# Mutating a minibinder against a NifX family protein

The target is a putative Fe-Mo cluster-binding NifX family protein from Seleniivibrio.

Target sequence: MKLCFPVDAFQGMKSVITHHFGAAPCFITYETDTNEAGLIYAQDLQTSGSCNPSIELANQGVEVVITGGIGPGALHKLMDHGVHVFQAKDGIVENDLENYRKGCLSVYGYDQGKCDCNG

Starting binder sequence: SSPLMRRLKRRLKKLIRRIKRLIKKSSGENRKRLKRALNYAISAYKFAPEDDKEKAIRDLEEIIAEVEN

Every structure and outcome here is computed rather than measured, with each effect judged by comparing predicted interfaces.

## Trial 1

The binder mutation p.Pro49Gln is disfavored by the calculation. Pro49 sits in the loop between helices 2 and 3, grazing target Gly103 and Leu105, and the variant cannot be placed reliably. Such light contact explains little, but proline's rigid ring may hold the loop in shape.

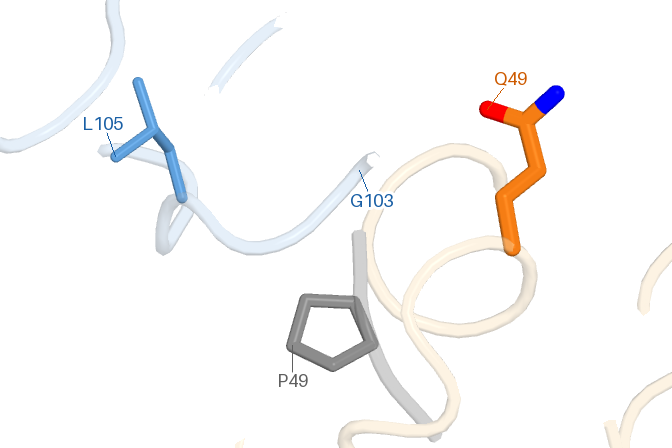
p.Pro49Gln overlaid on the earlier pose near target Gly103 and Leu105, with the old side chain gray, the new one orange and target residues blue. Here and below, any dashes link polar atoms that lie close in one sampled model; the description keeps to bonds found in a majority of the models.

## Trial 2

Together, p.Asn39Ile + p.Ala48Tyr are predicted to destabilize the complex. Binder Asn39, on helix 2, rests against target Met79 and hydrogen-bonds to the Val83 backbone, which isoleucine's side chain cannot do. Tyrosine adds bulk where loop residue Ala48 skims target Gly103, Leu105 and Val107. Either could explain why no dependable pose emerges.

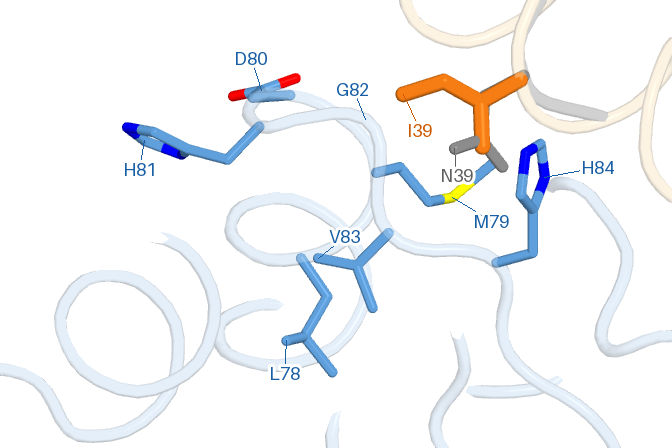
p.Asn39Ile overlaid on the earlier pose, beside target Met79, Val83 and His84.

## Trial 3

With p.Asn39Gln + p.Lys46Arg, the calculation is essentially unmoved. The longer Gln39 keeps its contact with target Met79 and hydrogen-bonds to the Gly82 and Val83 backbones and to His84. Arg46, also on helix 2, brushes target Met1 and His84. Elsewhere, contacts come and go: binder Phe47 gains target His84 but loses Tyr100, and binder Ile42 leaves His84. The gains and losses may cancel, and the start remains the running best.

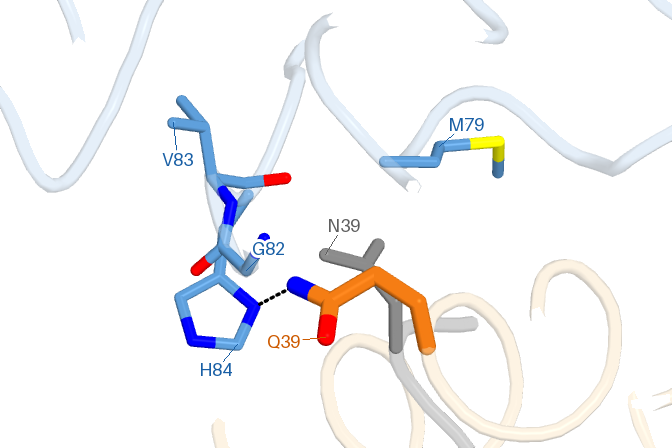
p.Asn39Gln with target Met79, Gly82, Val83 and His84.

## Trial 4

Alone, p.Lys46Arg is neither favored nor disfavored. Binder Lys46 has no lasting target contact, and arginine keeps the positive charge while only grazing target Met1. Binder Arg36 gains a hydrogen bond to target His76 and binder Phe47 meets His84, without evident benefit. The mutation is not kept.

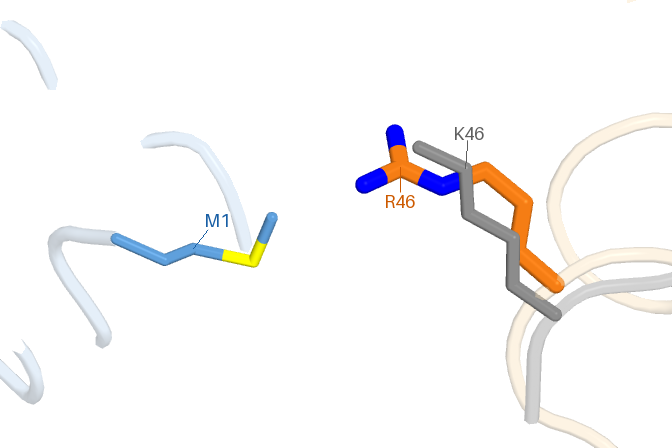
p.Lys46Arg near target Met1.

## Trial 5

The calculation disfavors p.Arg33His + p.Asp52Met. Binder Arg33, on helix 2, lightly touches target Tyr110, while Asp52, on helix 3, hydrogen-bonds to target Ser106. The variant's placement is uncertain. Methionine is a poor partner for a serine hydroxyl, though the shorter histidine could also contribute.

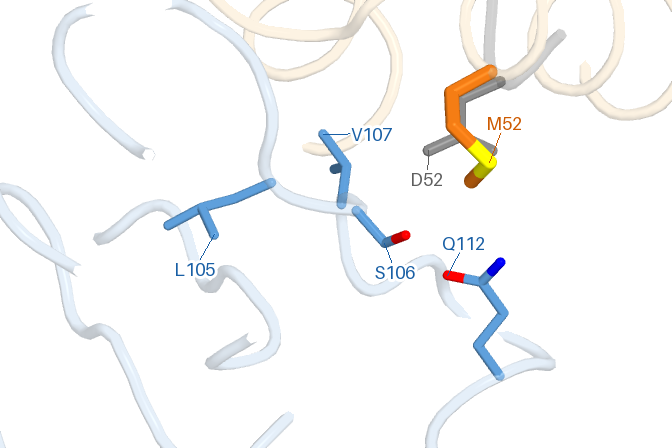
p.Asp52Met with target Leu105, Ser106 and Val107.

## Trial 6

The pair p.Ala44Lys + p.Phe47Val is predicted to destabilize the complex. On binder helix 2, Ala44 lies just against target Val107, and Phe47 nestles among target Met1, Phe86 and Tyr100. No reliable pose is found. Valine may be too small for that hydrophobic patch, and lysine brings length and charge close to a nonpolar side chain.

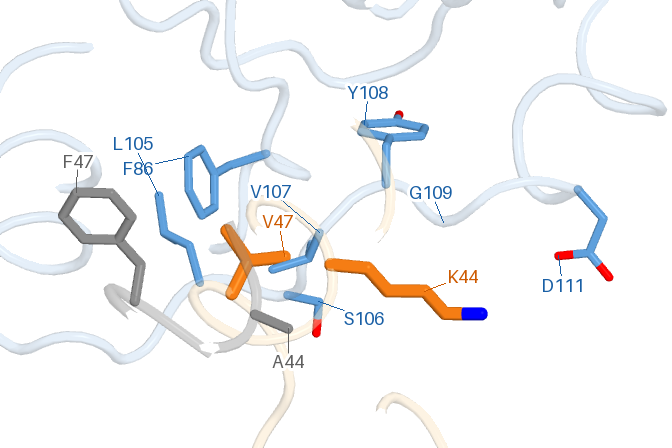
p.Ala44Lys + p.Phe47Val overlaid on the earlier pose, near target Phe86 and Val107.

## Trial 7

Combining p.Phe47Arg + p.Asp52Gly is disfavored by the calculation. Arginine replaces the binder's ring beside target Phe86 and Tyr100 with a charged group. Glycine removes the side chain that bonds to target Ser106 and may loosen helix 3. With the pose unresolved, the two effects cannot be separated.

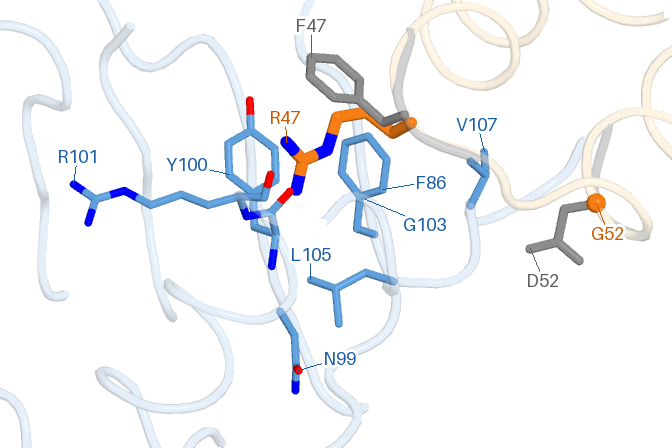
p.Phe47Arg + p.Asp52Gly overlaid on the earlier pose, near target Phe86, Tyr100 and Leu105.

## Trial 8

For p.Arg36Asn + p.Ile42Ala, the prediction is a less stable complex. Binder Arg36 lies along His76 and Met79 on a target helix and forms a salt bridge with Asp80, while binder Ile42 leans on His84 in a target strand. Both replacements shrink helix 2 side chains, so lost packing is a plausible reason the variant finds no convincing position.

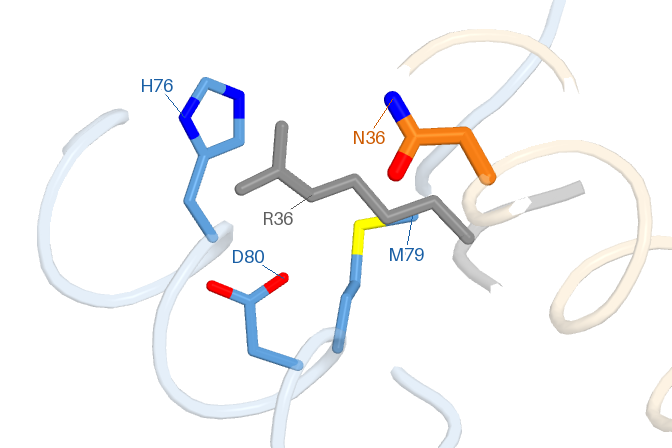
p.Arg36Asn with target His76, Met79 and Asp80.

## Trial 9

The calculation favors p.Asp52Asn + p.Ala65Arg. Binder Asn52 stays against target Ser106, but its hydrogen bond now goes to the Val107 backbone. Unlike a charged aspartate, an amide can donate as well as accept a hydrogen bond, which may suit this loop. Binder Ala48 also settles against Val107, Phe47 against target His84, and Arg36 bonds to target His76.

Position 65, on helix 3, has no steady target contact before or after, but an indirect contribution cannot be excluded. Both mutations enter the running best.

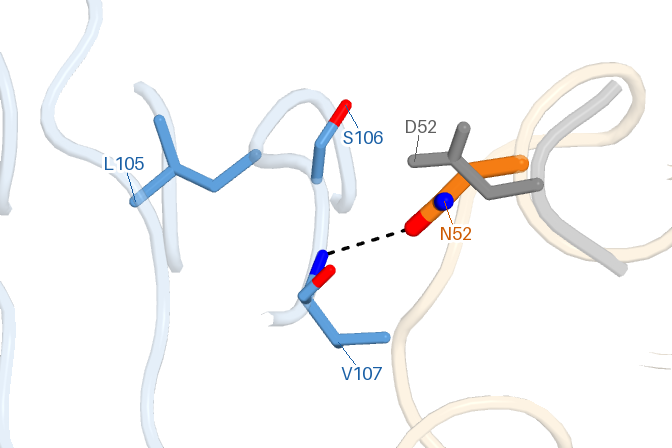
p.Asp52Asn with target Leu105, Ser106 and Val107.

## Trial 10

Adding p.Arg36Leu + p.Lys46Arg is predicted to stabilize the complex. Binder Leu36 keeps arginine's packing against target His76, Met79 and Tyr110, while giving up the hydrogen bond to His76 and the salt bridge with Asp80. Nonpolar contact therefore seems to matter more here than charge.

Binder Arg46 only brushes target Met1 and His84. Its neutral result in trial 4 points toward leucine as the cause, but leucine is not tested alone. Both are carried forward.

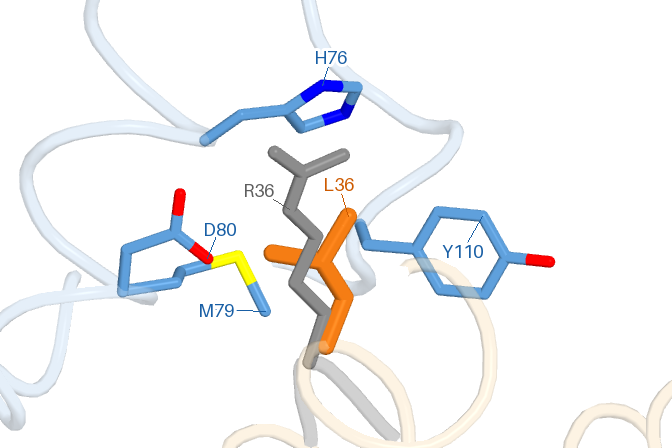
p.Arg36Leu with target His76, Met79, Asp80 and Tyr110.

## Trial 11

The pair p.Asn39Ser + p.Pro49Glu is strongly disfavored by the calculation. In the running best, binder Asn39 hydrogen-bonds to the backbones of target Met79 and Val83, and serine may be too short to reach them. Glutamate puts flexibility and charge where Pro49 skirts the target loop from Gly103 to Ser106. No trustworthy pose remains.

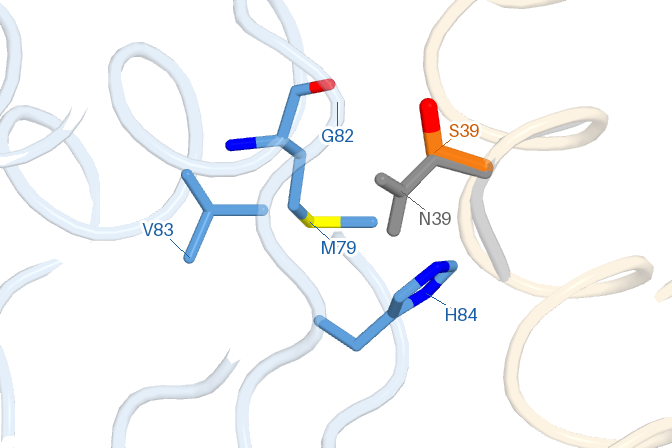
p.Asn39Ser overlaid on the earlier pose, beside target Met79, Val83 and His84.

## Trial 12

A large destabilization is predicted for p.Tyr40Phe + p.Phe47Trp. Binder Tyr40, on helix 2, lies across target Val107, Tyr108 and Gly109, and Phe47 fits against target His84 and Phe86. Both stay aromatic, yet the pose becomes uncertain. Tryptophan may be too large, or the tyrosine hydroxyl may matter in a way the contacts do not show.

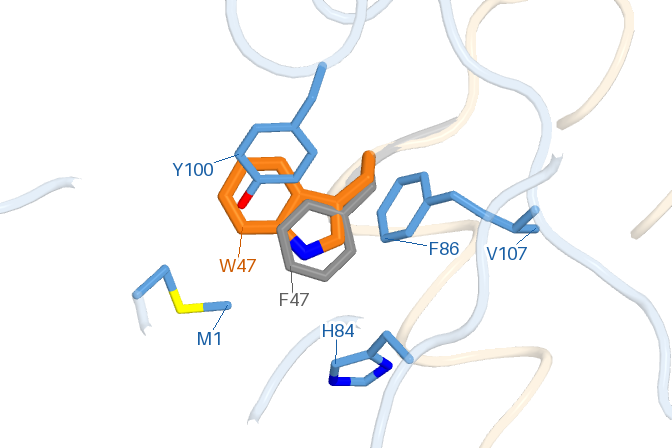
p.Phe47Trp overlaid on the earlier pose, among target Met1, His84, Phe86 and Tyr100.

## Trial 13

The calculation heavily disfavors p.Leu36Met + p.Asn39Leu. Methionine is a more flexible substitute for binder Leu36 against target His76, Met79 and Tyr110. Leucine at 39 resembles asparagine in size but lacks the amide for bonding to the target backbone. That seems the likelier reason the variant cannot be placed, though neither mutation is isolated.

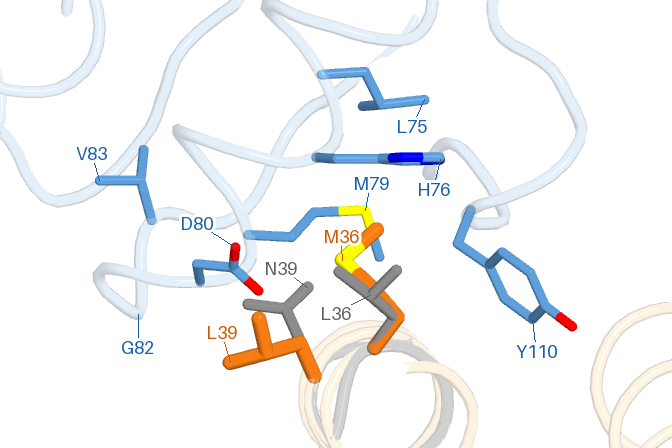
p.Leu36Met + p.Asn39Leu overlaid on the earlier pose, near target His76, Met79, Val83 and Tyr110.

## Trial 14

On its own, p.Asn39Gln is predicted to stabilize the complex greatly, and it joins the running best. Where binder Asn39 bonds to the target Met79 and Val83 backbones, Gln39 lies against Met79 and Gly82, bonding to the Gly82 and Val83 backbones and to His84. The extra methylene appears to position the amide better, even though binder Ile42 and Ser43 lose packing against His84.

Gln39 makes the same contacts in trial 3 with no net gain. The binder now also carries Leu36, Asn52 and Arg65, so the benefit seems to depend on that background, for reasons the contacts leave unclear.

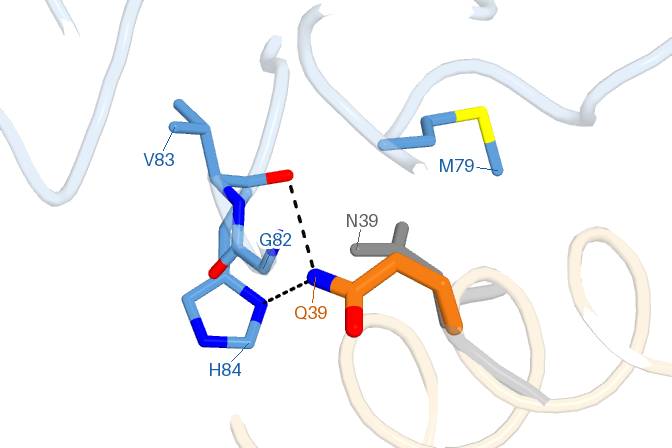
p.Asn39Gln with target Met79, Gly82, Val83 and His84.

## Trial 15

The single mutation p.Tyr40Leu is strongly disfavored by the calculation. Binder Tyr40 covers the target loop at Val107, Tyr108 and Gly109, and with leucine there is no reliable pose. Hydrophobicity alone is apparently not enough: the flat ring, its hydroxyl or both may be needed.

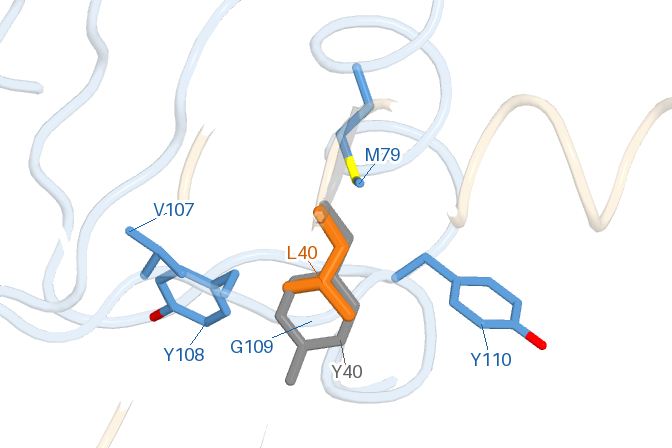
p.Tyr40Leu overlaid on the earlier pose, near target Val107, Tyr108 and Gly109.

## Trial 16

Introducing p.Gln39Val + p.Arg46Leu is predicted to destabilize the complex severely. Binder Gln39 bonds to target Gly82, Val83 and His84, and in the running best Arg46 also hydrogen-bonds to His84. Neither nonpolar side chain can replace these bonds, which probably explains why the binder's position is left undetermined.

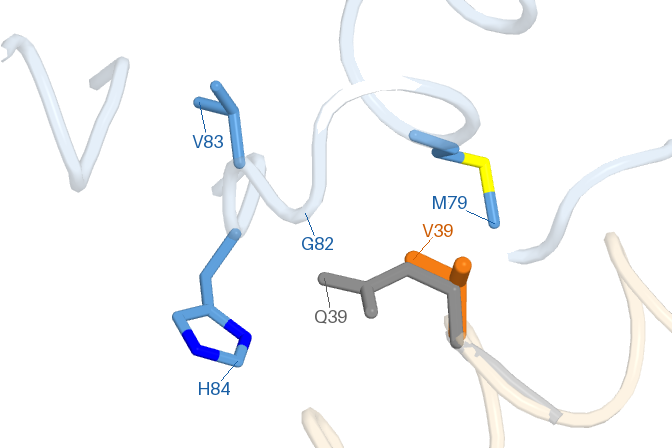
p.Gln39Val overlaid on the earlier pose, beside target Met79, Gly82, Val83 and His84.

## Trial 17

By a wide margin, the calculation disfavors p.Ile42Val + p.Ser43His. Binder Ile42 now only grazes target His84, whereas its helix 2 neighbor Ser43 hydrogen-bonds to His84 and sits against target Val107. The variant has no dependable pose. A histidine ring may crowd the space serine occupies, although the trimmed isoleucine could play a part.

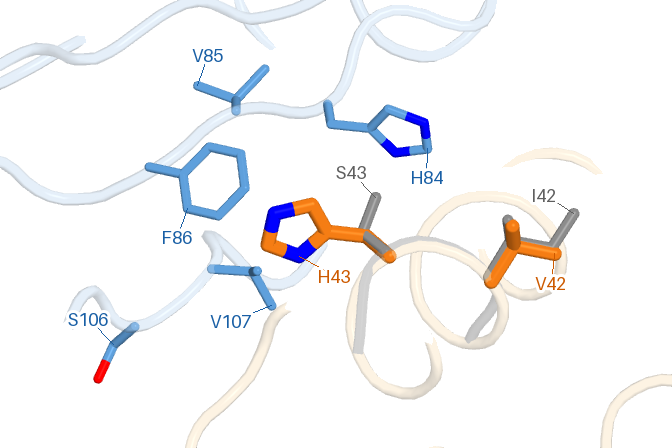
p.Ile42Val + p.Ser43His overlaid on the earlier pose, near target His84, Phe86 and Val107.

## Trial 18

With p.Ala44Val + p.Phe47Tyr, the complex is predicted to be far less stable. Valine adds branching where binder Ala44 just meets target Val107, and tyrosine adds a hydroxyl to the ring lying against target His84 and Phe86. The pose is again uncertain, suggesting little spare room at one or both sites.

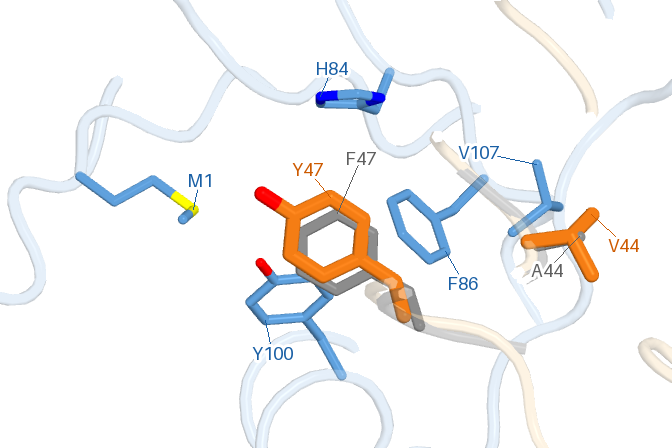
p.Ala44Val + p.Phe47Tyr with target Met1, His84, Phe86 and Val107.

## The final design

The best design overall comes from trial 14 and carries p.Arg36Leu + p.Asn39Gln + p.Lys46Arg + p.Asp52Asn + p.Ala65Arg. The calculation strongly favors it over the start and models its interface with confidence.

Final binder sequence: SSPLMRRLKRRLKKLIRRIKRLIKKSSGENRKRLKLALQYAISAYRFAPEDNKEKAIRDLEEIIREVEN

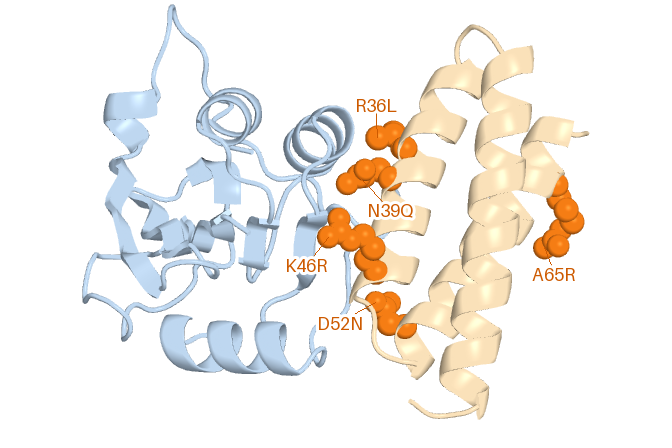
The whole final complex, with the target pale blue, the binder pale orange and side chains that differ from the start as orange spheres.

## What this target wants

The predictions favor an interface carried mainly by binder helix 2. Position 39 does best with glutamine, whose amide reaches target Gly82, Val83 and His84, at least alongside the other retained mutations. Position 36 suits leucine against target His76, Met79 and Tyr110, and the salt bridge to Asp80 appears dispensable. Position 40 favors tyrosine over the target's Val107 to Gly109 loop, and position 47 phenylalanine against His84 and Phe86. A small serine at 43 and an arginine at 46 both bond to target His84, though the arginine shows no benefit by itself.

Beyond that helix, binder Ala48 and Pro49 rest against target Val107 and Leu105, and asparagine at 52 offers an amide to the Val107 backbone. Binder Arg33 and Ile63 complete the interface at target Tyr110.

The clearest substitutions to avoid are leucine at 40 and glutamine at 49, each disfavored alone. Evidence from paired mutations is less certain, but the predictions also argue against serine or nonpolar side chains at 39, added bulk at 43, 44 or 48, methionine or glycine at 52, and replacing Phe47, even with another aromatic residue.